The starting design was a 78-residue helical minibinder, modelled with its first and fourth helices against a DUF721 domain-containing protein from Chromatiales. All structures and binding effects described here are computed, and however reasonable they look, none was measured.

Target sequence: MLAGNDLSQLVLRAREAGELDARVRTLLPDELAAHVTGAVLHEHTVVILADSAAWATRIRFHAPELVARLAPRYDGAVTRVHVKVRPTR

Starting binder: HNYKNLTKKERRELLAARLRRMMEAVGLPEEVIDRIISLYKETGDSKLAIQAAENDGLIPPSIAYLLEIRMEKAEAQV

Folding the sequences together gives this model.
Amino acid sequence: MLAGNDLSQLVLRAREAGELDARVRTLLPDELAAHVTGAVLHEHTVVILADSAAWATRIRFHAPELVARLAPRYDGAVTRVHVKVRPTR
Amino acid sequence: HNYKNLTKKERRELLAARLRRMMEAVGLPEEVIDRIISLYKETGDSKLAIQAAENDGLIPPSIAYLLEIRMEKAEAQV
């Protein structure tokens, strides 16, 4: 069924999220890394979740560098970084 | 996909079942799953149900985000 392949991809992306979150935090200055609450690969985009709009804006300045550093680890599958504000508390 | 003749109730039950399967697949605890499904069935709002659990610290933000985008796609198809 169509959902079966989507379900397998969901499981893969969920497993990757912990490693991706850690990798993104390593690639950012400590001050910015502290405000990353998660990271997921969706299609060809690494979506970084930030805890506020102000921090998201600062993290976005690093997007080209993050793409350059992340793409080799995912066989070029990462072509873009998007930063989204996700209020969680 | 042969969902074009579903009632509102049938649509919500179908989508609740899909959300349950996704949460089981990513390994969420049964108690967390039941709580999210209960709120989804009560409100009809998967984003609300998922975010409530995330706000309570029951699921990680990345997992919550993945579930939300998958439910948005599923809701558009059904």

On the helical side of the site, binder Met22, Ala25, Val26 and Ile63 covered a nonpolar strip formed by target Leu7, Leu10 and Ala14. Binder Leu66 reached from that helix to the target's strands, where binder Tyr65 and Ile69 rested. Binder Glu54 and Glu68 paired with Arg86 in a target loop.

The first trial changed binder Ile69 to Tyr, in helix 4, and came out behind the starting design in the prediction. Isoleucine had rested against target His42. Tyrosine kept that contact and added a hydrogen bond to the same histidine, so the contacts alone did not explain the loss. In general, a new hydrogen bond need not be a net gain, since both partners give up bonds to water.

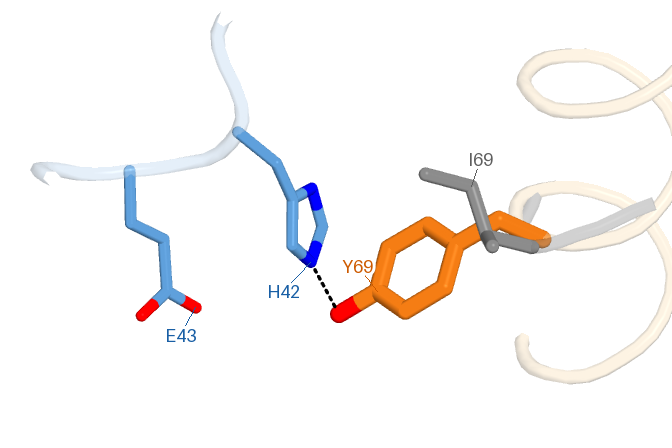
Binder Ile69 to Tyr beside target His42 and Glu43, with the old side chain in gray, the new one in orange and target residues in blue. The close-ups each come from a single predicted structure, whose polar contacts are dashed; only those that persist from model to model count as bonds in the text.

Trial 2 combined binder Leu66 to Val with Ile69 to Met and was computed to be strongly unfavorable. Leu66 had touched target Leu10, Arg13, Ala14 and Val40, while Ile69 had met target His42. The variant could not be placed reliably on the target. Valine is shorter than leucine and less comfortable in a helix, and methionine is more flexible than isoleucine, so either change might have contributed.

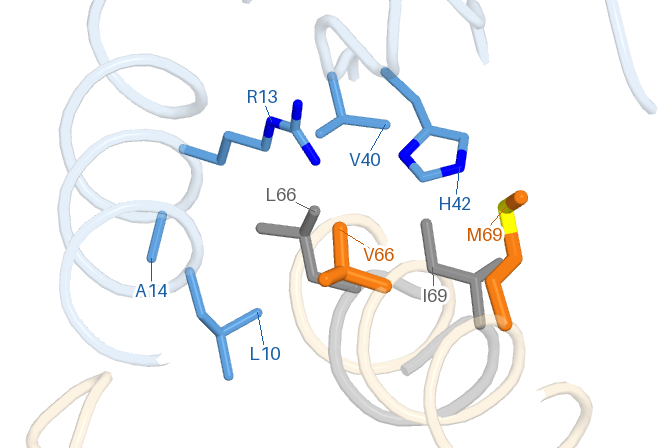
Binder Leu66 to Val and Ile69 to Met, with target Leu10, Arg13, Ala14, Val40 and His42.

In trial 3, changing binder Ala25 to Ser, in helix 1, put the design far behind in the prediction. Alanine's methyl group had lain against target Leu7, and with serine the binder's position became uncertain. A hydroxyl is a small addition, but it was probably costly beside a leucine side chain, which offers no hydrogen-bonding partner.

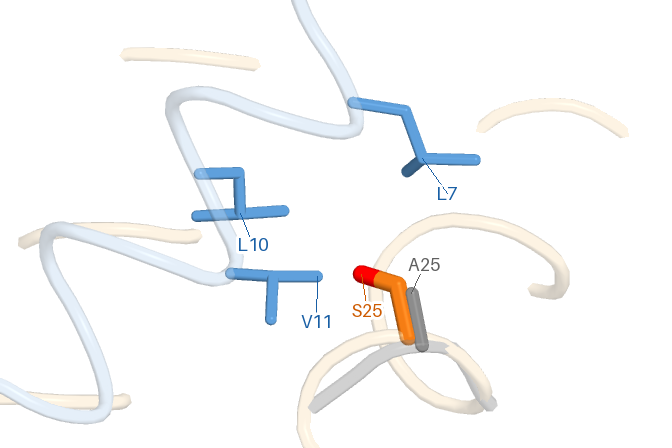
Binder Ala25 to Ser, superimposed on the earlier design's pose, near target Leu7, Leu10 and Val11.

Binder Val26 to Thr, the change in trial 4, was computed to be very unfavorable. Valine had covered target Leu10 and Ala14, whereas the variant gave no dependable model of the complex. These side chains have nearly the same shape, with a hydroxyl in place of a methyl, which points to polarity as the likely problem.

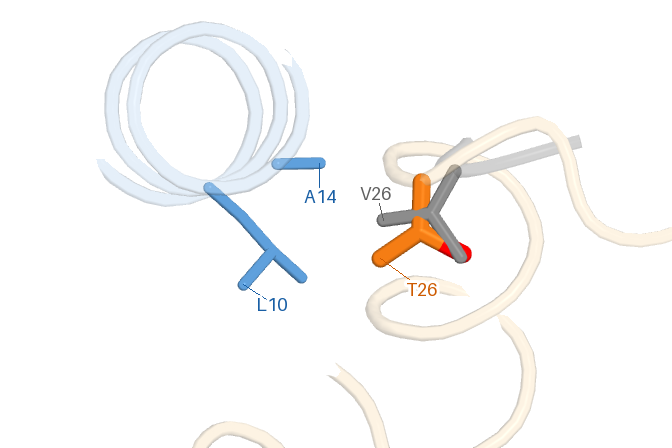
Binder Val26 to Thr, facing target Leu10 and Ala14.

Trial 5 took binder Ala25 to Leu and came out behind in the prediction. Leucine preserved the contact with target Leu7 and extended to target Val11, yet the added contact brought no advantage. Serine had cost more than leucine, so a reasonable reading is that this position needed nonpolar character most, and also preferred a small side chain.

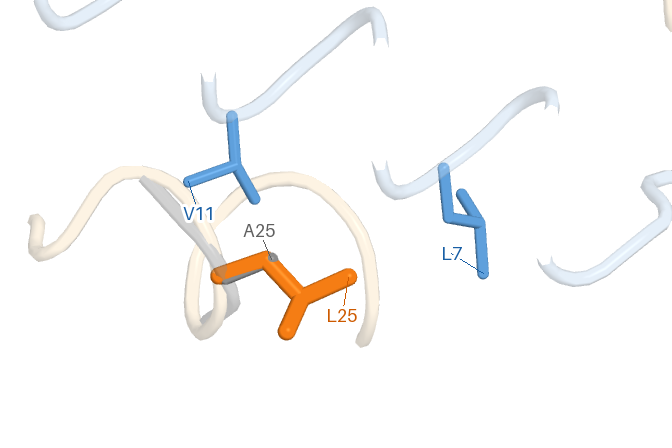
Binder Ala25 to Leu, with target Leu7 and Val11.

For trial 6, binder Leu66 to Tyr, the computed effect was heavily unfavorable. Leucine had sat between the target's helix and its strand residue Val40, and with tyrosine no convincing bound arrangement emerged. A rigid ring with a polar tip may have fitted poorly into space that suited a branched aliphatic group. The starting design remained the current lead.

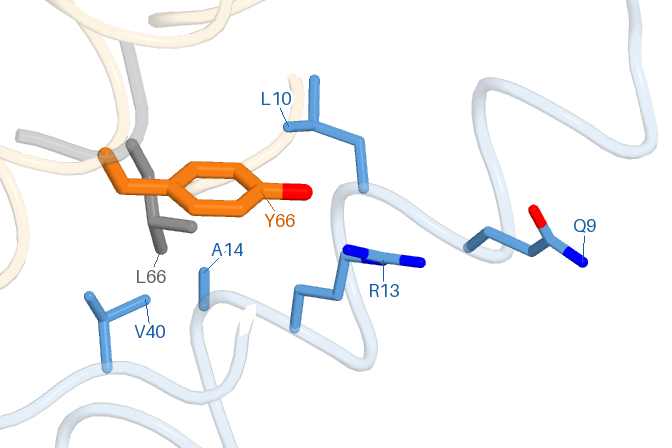
Binder Leu66 to Tyr among target Gln9, Leu10, Arg13, Ala14 and Val40.

Trial 7 joined binder Val26 to Ile with Gln51 to Arg, in helix 3, and came out ahead in the prediction. Isoleucine met target Leu10 and Ala14 as valine had, with a little more nonpolar bulk. Gln51 had only grazed target Arg86, but arginine lay against it and hydrogen-bonded to the backbone of target Pro87, despite bringing positive charges close together. Meanwhile, binder Met22 lost contact with target Leu7, and binder Leu66 with target Leu10.

Fuller packing, the new backbone bond or both could have accounted for the gain, as neither change was tried alone. Both were carried forward in the current lead.

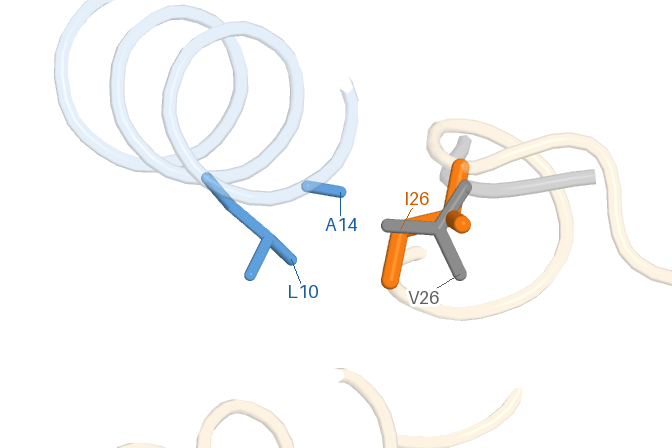
Binder Val26 to Ile, next to target Leu10 and Ala14.

Changing binder Ala64 to Leu in trial 8 was computed to be unfavorable against the current lead. Neither side chain at this helix 4 position did more than brush target Arg86, but the surrounding interface shifted. Binder Ser62 gained contact with target Gly38, and binder Leu66 regained target Leu10. However, binder Arg51 lost its packing with target Arg86 and its bond to Pro87, and binder Pro61 left target Thr37. The extra bulk may have disturbed more useful contacts than it created.

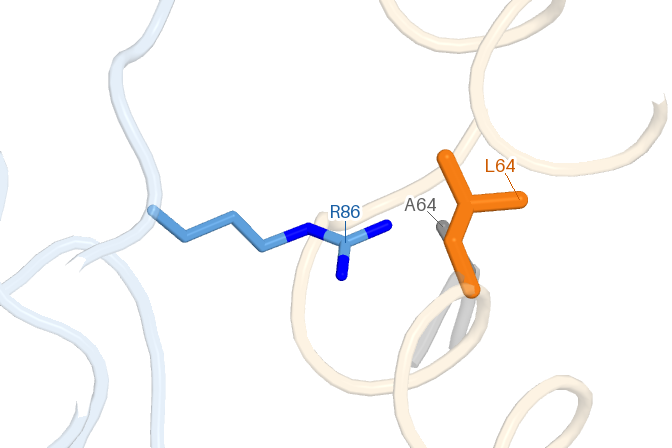
Binder Ala64 to Leu, shown with target Arg86.

With binder Met22 to Tyr and Glu68 to Lys, trial 9 fell far behind in the prediction. Met22 had touched target Leu10, and Glu68 had formed a salt bridge with target Arg86. The variant had no well-defined placement. Reversing a charge beside the arginine was a plausible cause, though the ring at position 22 could also have interfered.

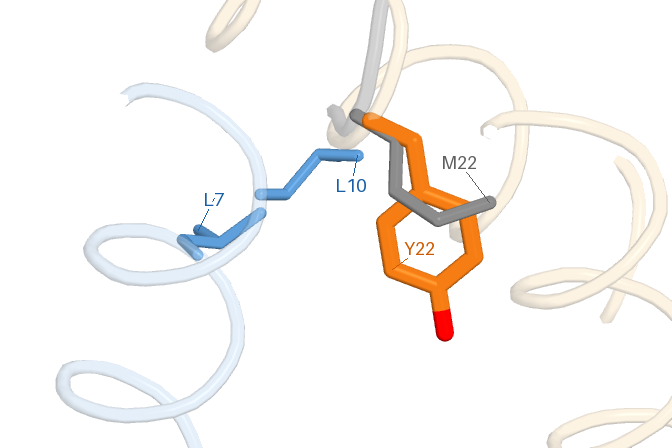
Binder Met22 to Tyr, overlaid on the earlier design's pose, with target Leu7 and Leu10.

Trial 10 paired binder Leu66 to Tyr with Arg70 to Asp, a combination computed to be strongly unfavorable. Arg70, in helix 4, had lain along target Leu10 and hydrogen-bonded to the backbone of target Asp6. The new complex was too uncertain to interpret. Aspartate is short and cannot donate that side-chain bond, but tyrosine at position 66 had already caused a large loss alone, leaving aspartate's share unknown.

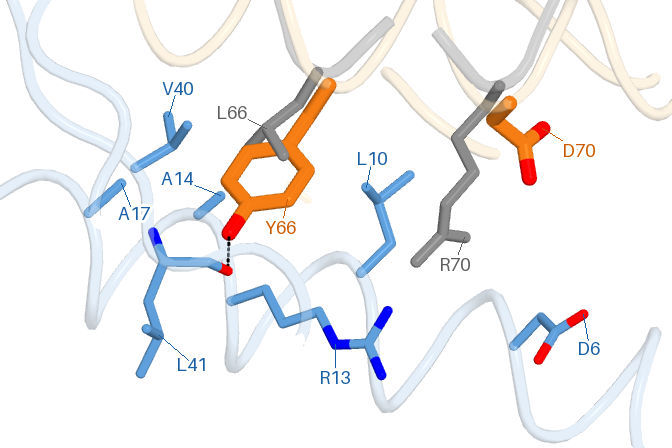
Binder Leu66 to Tyr and Arg70 to Asp, with target residues including Asp6, Leu10, Arg13, Ala14 and Val40.

In trial 11, binder Glu54 to Leu and Glu68 to Leu together came out far behind in the prediction. The glutamates had reached from helices 3 and 4 to form salt bridges with target Arg86, and without them the binder could not be positioned with confidence. Removing both probably left target Arg86 and the nearby binder Arg51 short of compensating charge. The trial did not separate the value of one glutamate from the other.

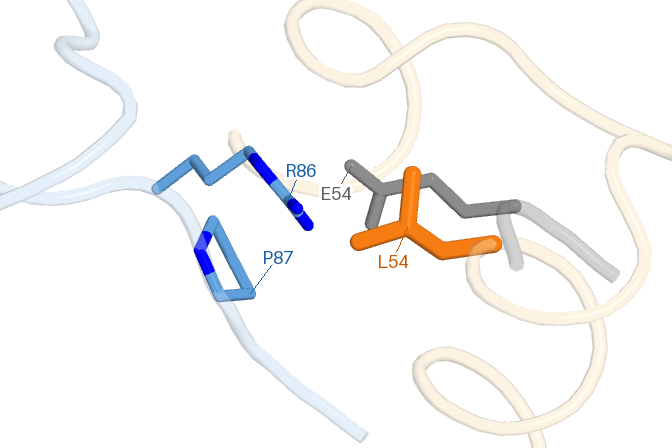
Binder Glu54 to Leu, near target Arg86 and Pro87.

Binder Arg70 to Tyr was computed to be favorable in trial 12. Tyrosine gave up arginine's hydrogen bond to the backbone of target Asp6 and lay against target Asp6, Gln9 and Leu10. Binder Lys73 also came to rest on target Asp6 and formed a salt bridge with it, while binder Tyr65 gained contact with target Arg86.

The gain belonged to this single change, although it may have arisen both from the ring's broad surface against the target helix and from the adjustments of its neighbors. Tyr70 joined Ile26 and Arg51 in the current lead.

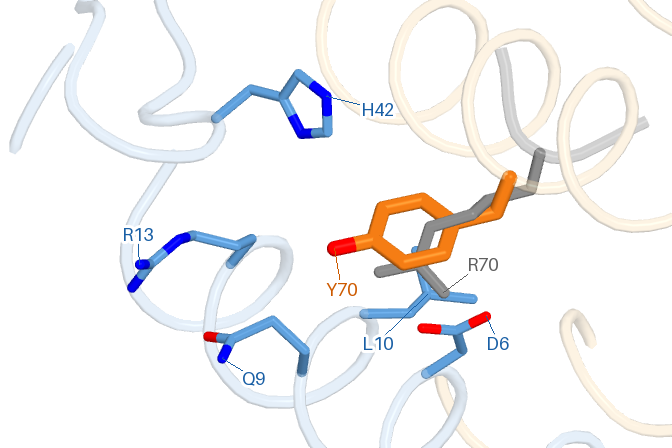
Binder Arg70 to Tyr, with target Asp6, Gln9, Leu10, Arg13 and His42.

Trial 13 changed binder Tyr65 to Trp, and the prediction placed it behind the current lead. Tyrosine had spanned target Val40, Val47, Leu49, Lys84 and Arg86. Tryptophan kept all of these and added target His42, but binder Lys73 no longer packed against target Asp6. The larger ring may have altered how helix 4 was seated, offsetting its wider coverage of the strands.

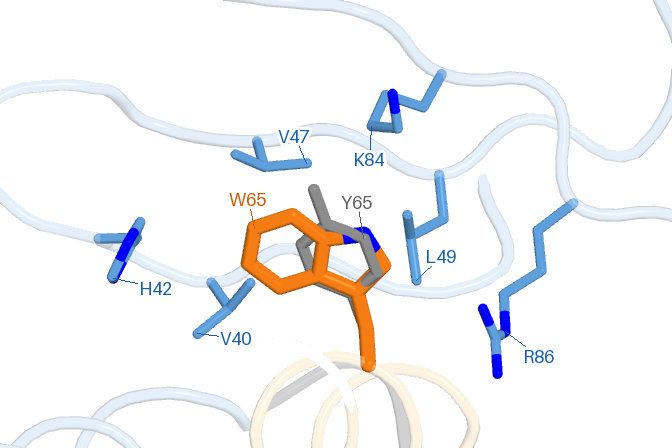
Binder Tyr65 to Trp, with target Val40, His42, Val47, Leu49, Lys84 and Arg86.

Trial 14, binder Leu66 to Met, was computed to be very unfavorable. Methionine retained leucine's contacts with target Arg13, Ala14 and Val40 and reached target Leu10, while binder His1 picked up target Met1. Nothing in those contacts explained so large a loss. Taken with the tyrosine result, it suggested that leucine's particular shape mattered, beyond its being hydrophobic.

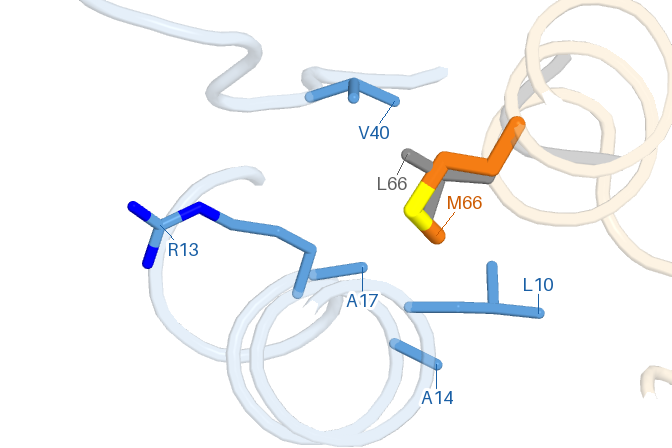
Binder Leu66 to Met among target Leu10, Arg13, Ala14, Ala17 and Val40.

The changes in trial 15, binder Arg21 to Phe and Lys73 to Asn, came out behind in the prediction. Position 21, in helix 1, was marginal either way: arginine had skimmed target Met1 and Leu7, and phenylalanine skimmed only Leu7. At position 73, the shorter, neutral asparagine kept no lasting contact with the target. Losing lysine's packing and salt bridge with target Asp6 was the likelier cause, though it was not tested separately.

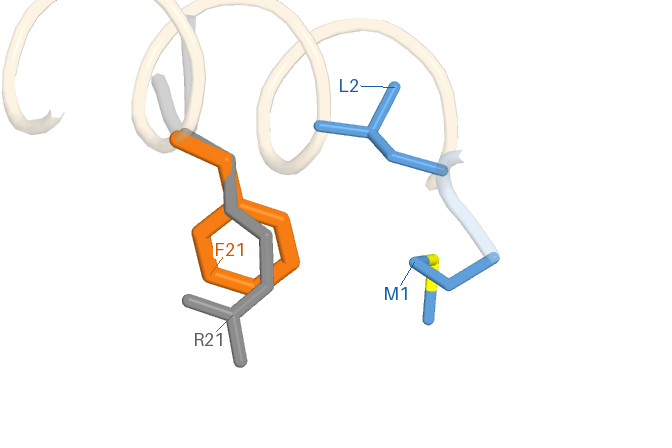
Binder Arg21 to Phe, shown with target Met1 and Leu2.

A large unfavorable effect was computed for binder Leu66 to Phe with Glu68 to Lys, in trial 16. Leucine had fitted against target Arg13, Ala14 and Val40, and glutamate had paired with target Arg86. No trustworthy arrangement was found for the variant. Crowding by the ring and repulsion from the lysine were both plausible, and their effects could not be disentangled.

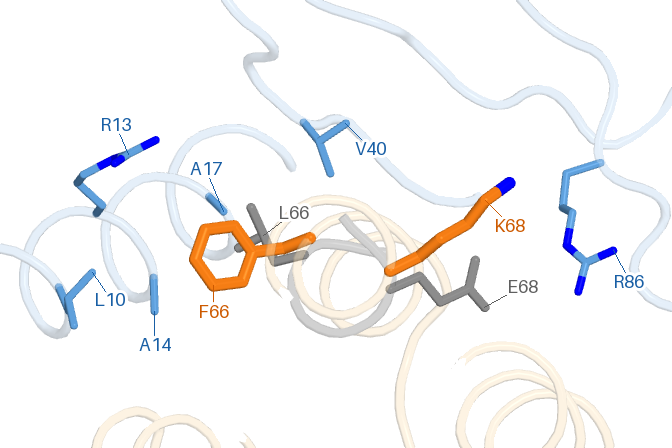
Binder Leu66 to Phe and Glu68 to Lys, with target Leu10, Arg13, Ala14, Ala17, Val40 and Arg86.

Trial 17 combined binder Pro61 to Arg with Glu68 to Asp and finished behind in the prediction. Arginine kept proline's contact with target Thr37 and added target Thr88, and aspartate still formed a salt bridge with target Arg86. However, binder Arg51 and Tyr65 both lost their packing against that target arginine. The shorter acid may have drawn it out of place, or replacing proline may have altered the start of helix 4.

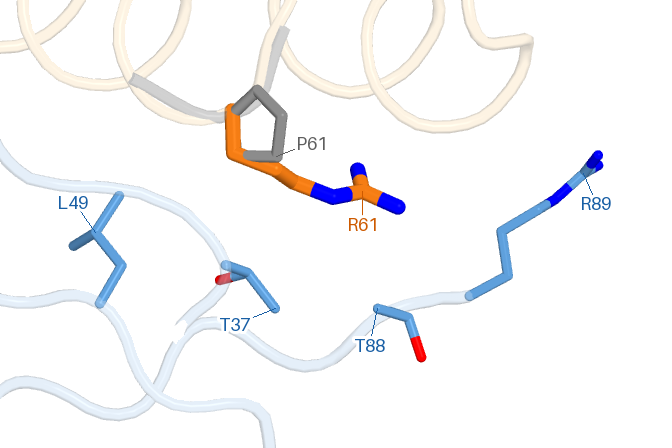
Binder Pro61 to Arg, with target Thr37, Leu49, Thr88 and Arg89.

In trial 18, binder Ile26 to Arg came out far behind in the prediction. Isoleucine had covered target Leu10 and Ala14, and with arginine the binder had no reliable seat. A long, charged side chain probably could not be buried there, consistent with the earlier loss from the much smaller but also polar threonine.

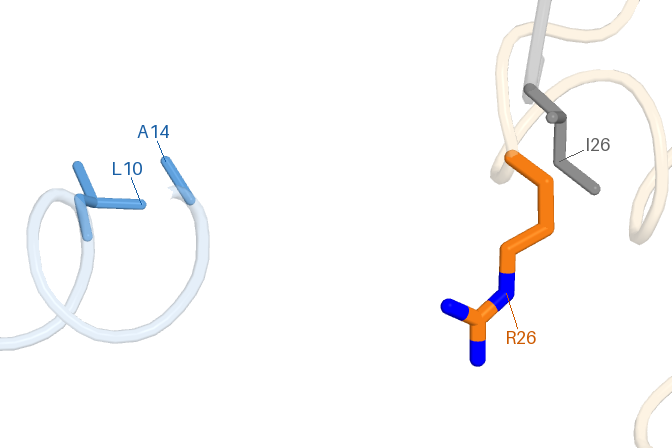
Binder Ile26 to Arg, facing target Leu10 and Ala14.

The best design overall came from trial 12 and carried Val26 to Ile, Gln51 to Arg and Arg70 to Tyr. It came out far ahead of the starting design in the prediction, with a confidently modelled interface.

Final binder: HNYKNLTKKERRELLAARLRRMMEAIGLPEEVIDRIISLYKETGDSKLAIRAAENDGLIPPSIAYLLEIYMEKAEAQV

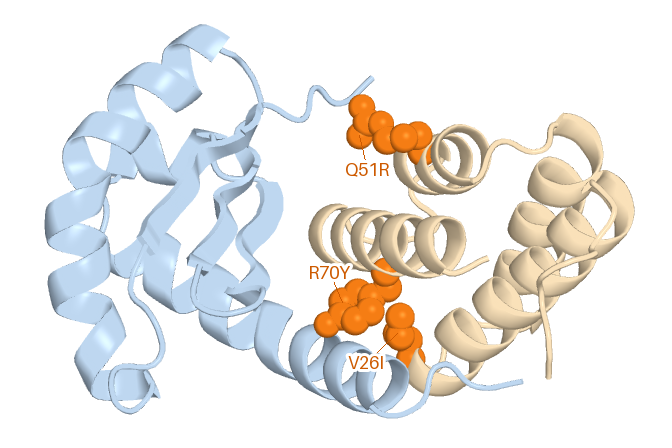
The whole final complex, with the target in pale blue, the binder in pale orange and side chains that differ from the start as orange spheres.

Against the target's Leu7, Leu10 and Ala14, the predictions favored a closely fitted nonpolar face, with a small alanine at binder position 25 and a branched hydrophobic residue at 26. They preferred leucine at binder position 66, between the target's helix and strands, and binder Tyr65 and Ile69 on the strands themselves. Near target Asp6, they favored an aromatic tyrosine at binder position 70, accompanied by Lys73. Around target Arg86, the preferred arrangement kept binder Glu54 and Glu68 and included Arg51, whose benefit was seen only together with Ile26.

The predictions argued against polar side chains on the nonpolar strip, against every replacement tried for binder Leu66, and against combinations that removed or reversed the negative charge beside target Arg86. Extra bulk at binder positions 25, 64, 65 and 69 was also disfavored, even where it added contacts.